Engineer: What is the target, and where does the binder sit?

Analyst: It is a DUF732 domain-containing protein from Mycobacteriaceae. The site is mostly helical, with serines and acidic residues beside valines, isoleucines and prolines.

Engineer: The target sequence is: MTRVFATLALLIGAAITTAPTADADQDSYLKRIEPKMAFLTRTQILTEGQKVCQLIRSGHSSSDAIPMVVEDLNMSVPSAVDLIIAAVVELGC

The starting 88-residue minibinder is: MKIKVKILSKTKDKLSVEIEIDGVIIEFDYDAKRPEYSNGELKSKNDGNELLGLIFMDNGKLEQSVPPEYEDMVEENILPLLEEIINQ

A model of the two together, with the target as the first chain:
């Protein structure tokens, strides 16, 4: 009985180590925002989303990122808002 | 439906306001010198202040990007109220 539970716990641990959580978040983010950003590369879109999350983790509101995104990617305010919301929701920041 | 409005700060050129309606908190910052930098967050009060969307200024007009279930509430109640507050 006890030995069987220990083996099951190892299997649960192994499943955790194989879960692609960071890749899933990035895929969800790109799927949501890439169709709206035809003039940008995937790398530009992903890097900017990560910068939005860094700004928020440093103690800023998500809306404080609007000027940064507008300037970094040379985009309209509504487009920057869409990117910021996608980053917060999909990248988990 | 009950709407609460709280002026968080007001100076010559800046206004910060909080609006609460139906379990949603809106915190909006207006800058009269740079109206294009005026923006706000819409958050769920009861879900740990989860971000639901943004309210922002574009071409001199208040606009929103929120989930569909909040669009009518924001368009009908929040945006007109913010415009009224800003123009005082």
């Amino acid at each position: 009985m006890t030995r069987v539970f220990a083996t099951l716990a190892l299997l649960i641990g192994a499943a955790i180590t194989t879960a692609p959580t960071a890749d899933a978040d990035q895929d969800s983010y790109l799927k949501r925002i890439e169709p709206k950003m035809a003039f940008l590369t995937r790398t530009q879109i992903l890097t900017e989303g990560q910068k939005v999350c860094q700004l928020i983790r440093s103690g800023h509101s998500s809306s404080d990122a609007i000027p940064m995104v507008v300037e970094d990617l040379n985009m309209s305010v509504p487009s920057a808002v869409d990117l910021i919301i996608a980053a917060v929701v999909e990248l988990g920041c | 439906m009950k709407i609460k409005v709280k002026i968080l700060s007001k100076t010559k050129d800046k206004l910060s306001v909080e609006i609460e309606i139906d379990g949603v908190i809106i915190e909006f910052d207006y800058d009269a010198k740079r109206p294009e930098y005026s923006n706000g967050e819409l958050k769920s009060k009861n879900d740990g202040n989860e971000l639901l969307g943004l309210i922002f200024m574009d071409n001199g007009k208040l606009e929103q990007s929120v989930p569909p279930e909040y669009e009518d509430m924001v368009e009908e109640n929040i945006l007109p109220l913010l415009e009224e507050i800003i123009n005082q």

Analyst: Every structure and effect discussed here is computed rather than measured. Each step is compared with the current lead, the best design up to that point.

Engineer: Does predicted binding survive S65Y in the binder intact?

Analyst: No, it is predicted to weaken greatly. Ser65, on strand 6, only grazes target Val81, Asp82 and Ile85, and with tyrosine the binder has no reliable placement. There may be too little room for a ring.

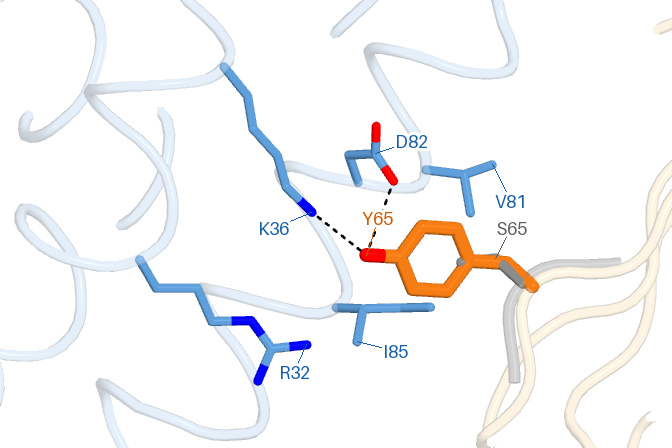
S65Y is shown with the old side chain gray, the new one orange, and target residues including Val81, Asp82 and Ile85 blue. In every panel, a dashed line is a polar contact in that particular model; only those that persist from model to model count as bonds in the text.

Engineer: Is predicted binding increased, decreased or unchanged by F56Y?

Analyst: Essentially unchanged. On strand 5, either ring rests against target Val77, Pro78 and Val81, so the added hydroxyl seems tolerated. The current lead keeps Phe56.

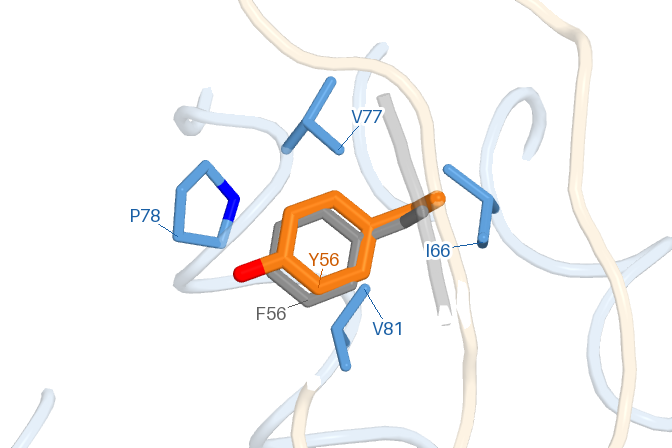
F56Y is shown with target Ile66, Val77, Pro78 and Val81.

Engineer: Would E41Q with D58L be considered affinity-maturing?

Analyst: No, the pair severely erodes predicted affinity. Binder Glu41, on strand 4, lies against target Ser61 and hydrogen-bonds to the backbone and side chain of Ser62. Binder Asp58, on strand 5, meets target Pro78. The variant cannot be placed with confidence, and this step alone cannot divide the blame.

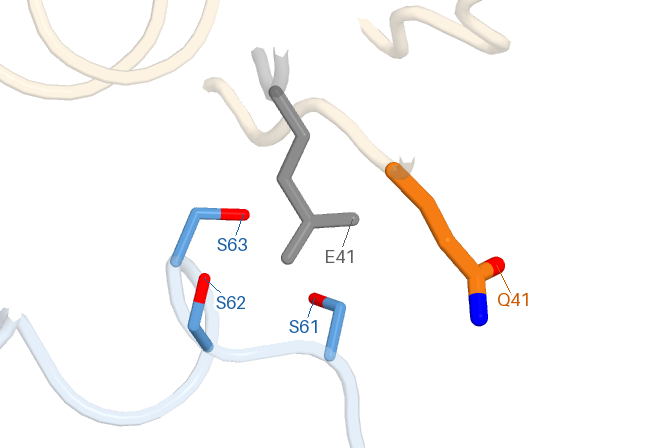
E41Q is laid onto the earlier design's pose beside target Ser61, Ser62 and Ser63.

Engineer: Does binding survive E41M intact?

Analyst: No, modelled binding weakens, and the pose becomes uncertain. Methionine has similar reach to glutamate but lacks the oxygens that accept hydrogen bonds from target Ser62, which probably explains the loss.

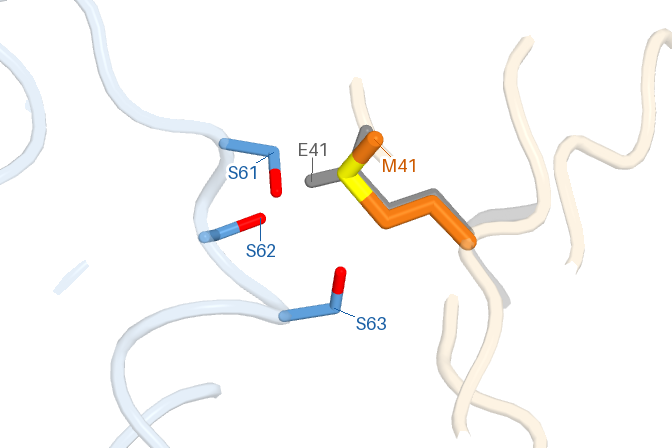
E41M is shown with target Ser61, Ser62 and Ser63.

Engineer: How would you classify K43F together with S65H?

Analyst: Predicted binding is greatly decreased, with no dependable pose. Binder Lys43, on strand 4, has no lasting target contact, while Ser65 sits at the fringe. Another ring at 65 could crowd the target, as suspected for tyrosine, but neither swap is isolated.

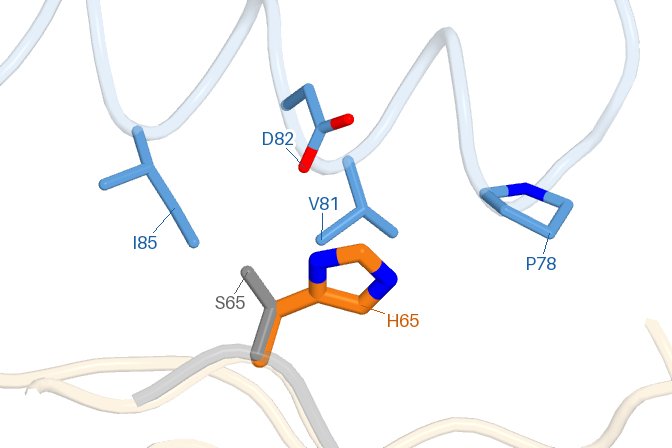
S65H is laid onto the earlier design's pose near target Pro78, Val81, Asp82 and Ile85.

Engineer: Would L51N mature affinity?

Analyst: No, expected affinity falls sharply. Leu51, on strand 5, covers target Val88, and the asparagine variant finds no convincing placement. A polar amide of similar size is probably a poor partner for that nonpolar surface.

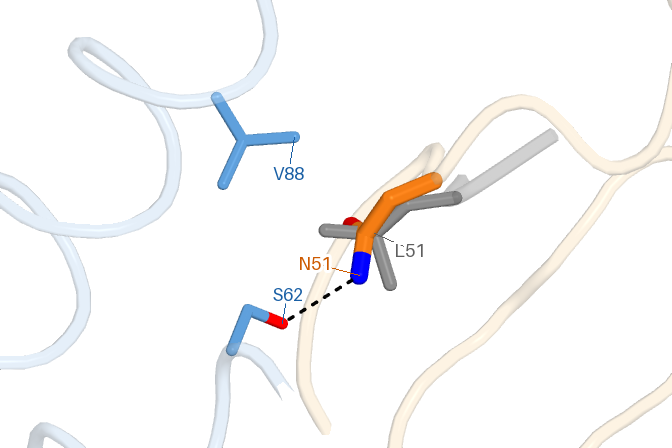
L51N is shown with target Ser62 and Val88.

Engineer: Does binding survive D58L alone?

Analyst: No, it is predicted to weaken greatly, so this swap could suffice to explain the loss when paired with E41Q. Binder Asp58 leans on target Pro78, whereas leucine leaves the pose unresolved. That contact doesn't explain the preference, since leucine would ordinarily suit a proline ring.

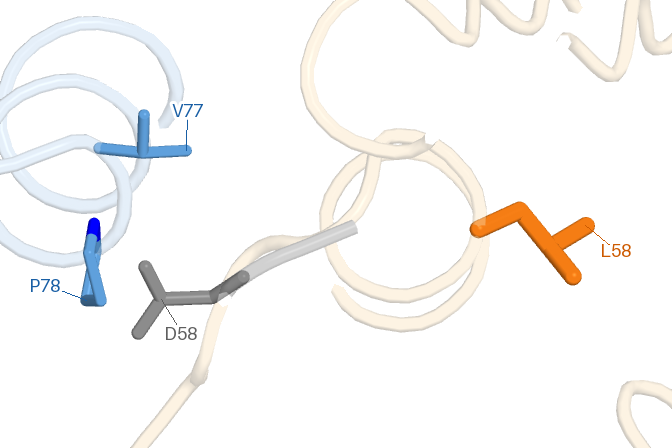
D58L is laid onto the earlier design's pose beside target Val77 and Pro78.

Engineer: Is binding increased, decreased or unchanged by F56M?

Analyst: Greatly decreased, in the prediction. Binder Phe56 spans target Val77, Pro78 and Val81, and methionine gives no trustworthy arrangement. Since tyrosine is tolerated, this patch seems to need a broad, rigid ring, beyond simple hydrophobicity.

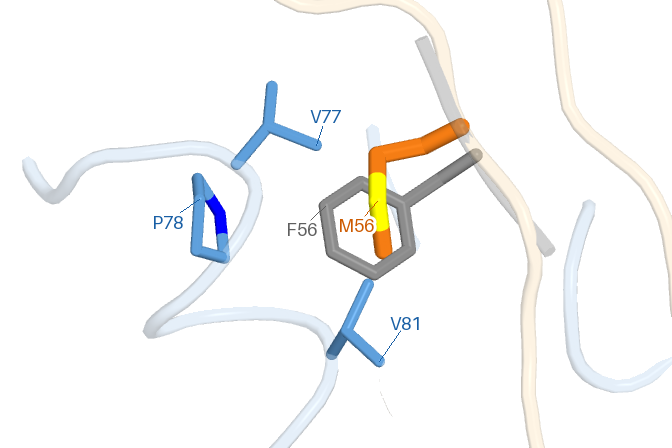
F56M is shown with target Val77, Pro78 and Val81.

Engineer: Would I26L count as affinity-maturing?

Analyst: Yes, predicted affinity rises greatly, and this variant becomes the current lead. Neither side chain at this strand 3 position makes steady contact with the target, so contacts don't explain the gain. Moving the side chain's branch point might help the binder's own packing.

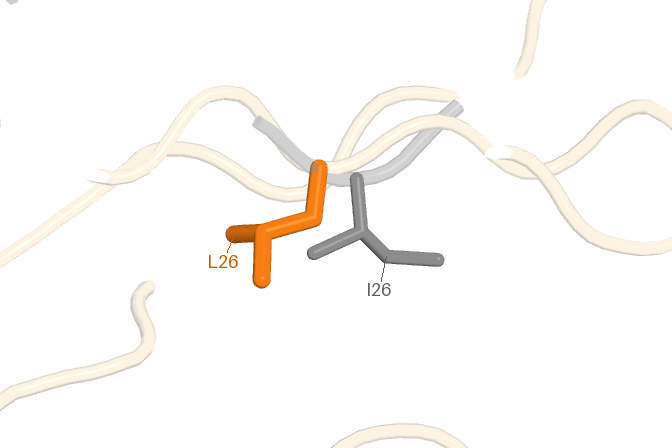
I26L is shown with no target residue close enough to be drawn.

Engineer: Does binding survive L51F intact?

Analyst: Yes, and it is predicted to improve. Binder Leu51 reaches only target Val88, while phenylalanine covers Ile85, Val88 and Val89. Taken with the asparagine result, this suggests that broad nonpolar coverage of the helix pays. Phe51 joins Leu26 in the current lead.

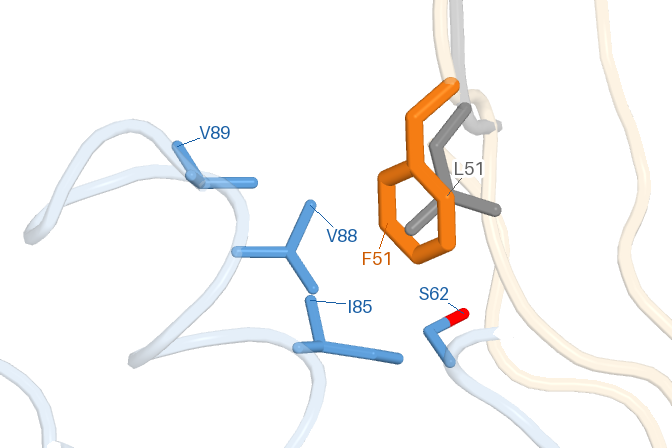
L51F is shown with target Ser62, Ile85, Val88 and Val89.

Engineer: How would you classify L54P?

Analyst: Computed binding is greatly decreased. Leu54, on strand 5, nestles among target Ser63, Val81, Ile84 and Ile85, and with proline no clear pose emerges. Proline has less reach and lacks a backbone NH, so it probably both sacrifices packing and disturbs the sheet.

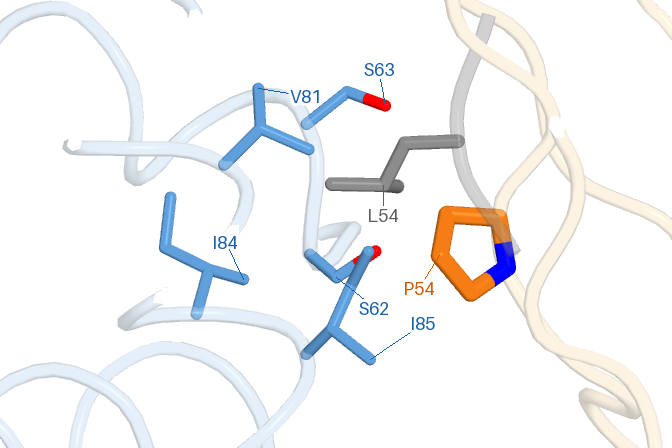
L54P is shown with target Ser63, Val81, Ile84 and Ile85.

Engineer: Would E27K with E36P mature affinity?

Analyst: No, predicted affinity drops steeply, and the placement becomes unreliable. Binder Glu27, on strand 3, has no persistent target contact, and Glu36, in a loop, only brushes target Val77. Reversing a charge or stiffening the loop could upset the binder's shape, but their effects cannot be separated here.

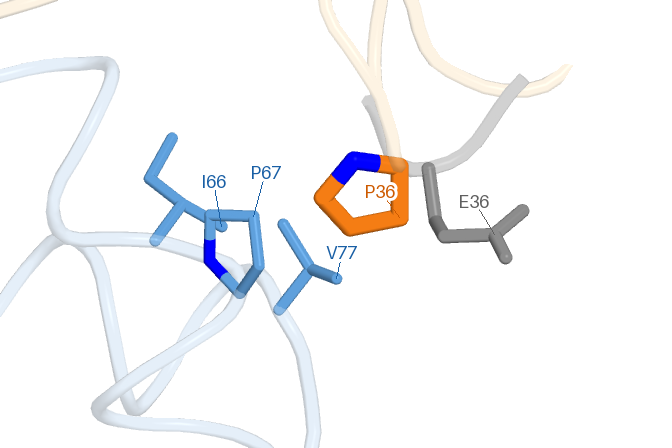
E36P is shown with target Ile66, Pro67 and Val77.

Engineer: Does binding survive F51M with L54F intact?

Analyst: No, modelled binding is much weaker. Binder Met51 keeps target Val88 but gives up Ile85 and Val89. Binder Phe54 retains leucine's partners and adds target Ser62, while binder Asn39 stops packing against target Ser63. Thinner coverage at 51 or crowding at 54 could be responsible, and neither swap is kept.

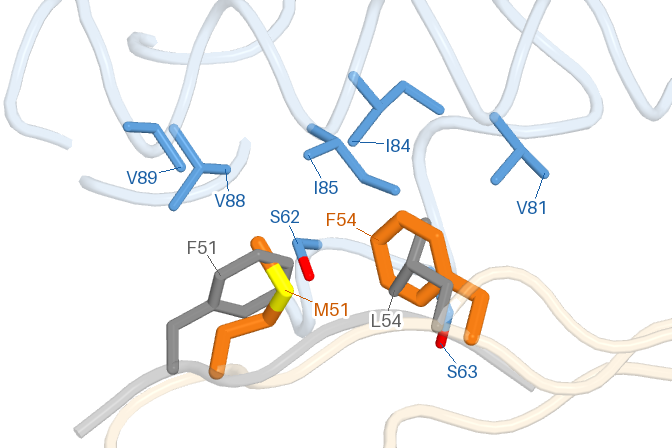
L54F and F51M are shown with target Ser62, Ser63, Val81, Ile84, Ile85, Val88 and Val89.

Engineer: On the current lead, is binding increased, decreased or unchanged by F56Y?

Analyst: Increased, by prediction, and Tyr56 is carried forward. Both rings meet target Val77, Pro78 and Val81, so no new contact accounts for it. The same swap is neutral in the starting design, which suggests that its value depends on binder Leu26, Phe51 or both.

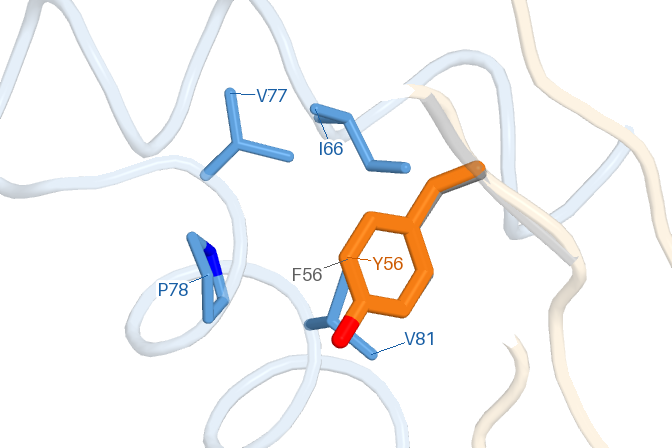
F56Y is shown beside target Ile66, Val77, Pro78 and Val81.

Engineer: Would D29G be considered affinity-maturing?

Analyst: No, it erodes predicted affinity. Asp29, on strand 3, sits near the like charge of target Asp64, and glycine makes no steady contact. Removing that repulsion ought to help, so the contacts don't explain the loss. Glycine's flexibility may destabilize the strand enough to outweigh any relief.

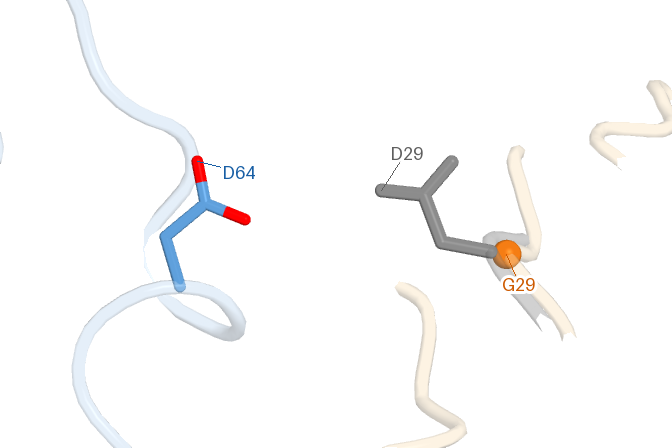
D29G is shown with target Asp64.

Engineer: Does binding survive Y56V intact?

Analyst: No, it is expected to weaken greatly. Valine holds on to target Val77 but loses Pro78 and Val81. Although it suits a strand, it appears too short to bridge the patch that either aromatic ring covers.

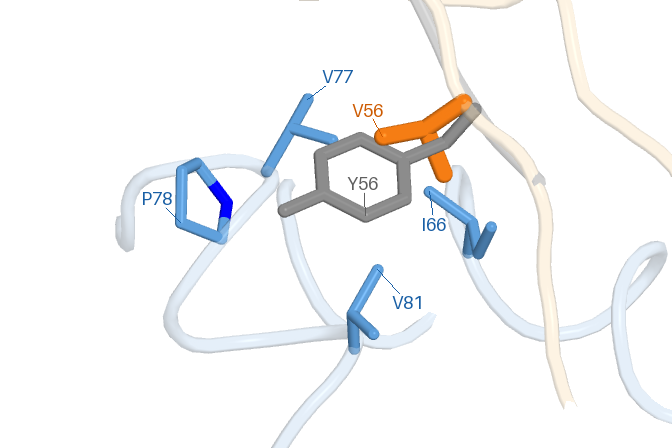
Y56V is shown with target Ile66, Val77, Pro78 and Val81.

Engineer: How would you classify N39A with M57K?

Analyst: Predicted binding is increased, and both swaps are kept. Asn39, on strand 4, hydrogen-bonds to target Ser63 and packs against it and Ile66, whereas alanine only skims them. On strand 5, Met57 and Lys57 alike just graze target Val77. Meanwhile, the binder's loop residue Tyr37 gains packing against target Val70 and Val77. A smaller residue at 39 may let that loop settle closer, but neither swap can take the credit alone.

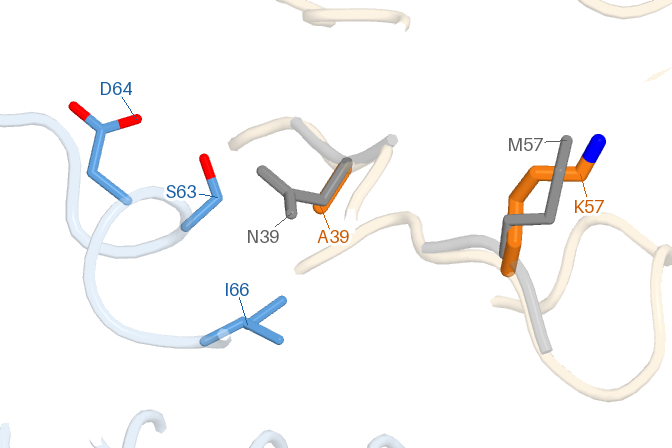
N39A and M57K are shown with target Ser63, Asp64 and Ile66.

Engineer: Which design is best overall?

Analyst: The one carrying I26L, N39A, L51F, F56Y and M57K. It is predicted to bind far better than the start, with a confidently modelled interface.

Its sequence is: MKIKVKILSKTKDKLSVEIEIDGVILEFDYDAKRPEYSAGELKSKNDGNEFLGLIYKDNGKLEQSVPPEYEDMVEENILPLLEEIINQ

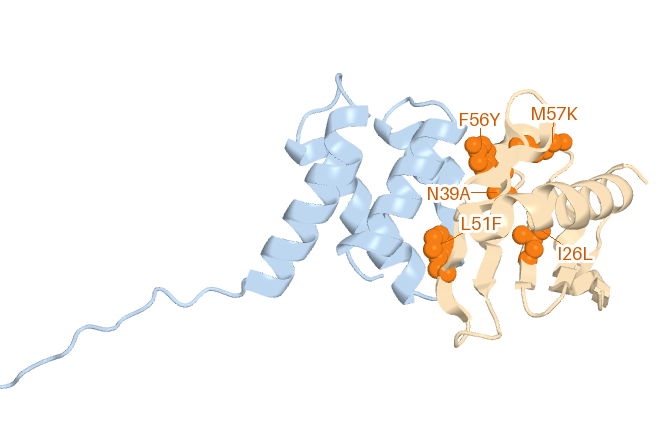
The whole final complex is shown with the target pale blue, the binder pale orange, and side chains that differ from the start as orange spheres.

Engineer: What does this target want from a binder?

Analyst: The predictions favor a strand that lays well-fitted nonpolar side chains across its helices. That means phenylalanine at binder position 51 over target Ile85, Val88 and Val89, and leucine at 54 against target Ser63, Val81, Ile84 and Ile85. Position 56 calls for an aromatic ring over target Val77, Pro78 and Val81, with tyrosine preferred once binder Leu26 and Phe51 are present.

Around that core, they favor keeping binder Glu41 for its hydrogen bonds to target Ser62, and binder Asp58 beside target Pro78. Binder Tyr37, never varied, ends up against target Pro67, Val70 and Val77, with a hydrogen bond to Glu71. Binder Leu26 and the Ala39 and Lys57 pair are also favored, despite little or no direct contact.

They disfavor tyrosine at binder position 65, asparagine at 51, methionine at 41, leucine at 58, and methionine or valine at 56. They also argue against proline at 54 and glycine at 29, both poor strand formers, even where the swap removes an apparent charge clash.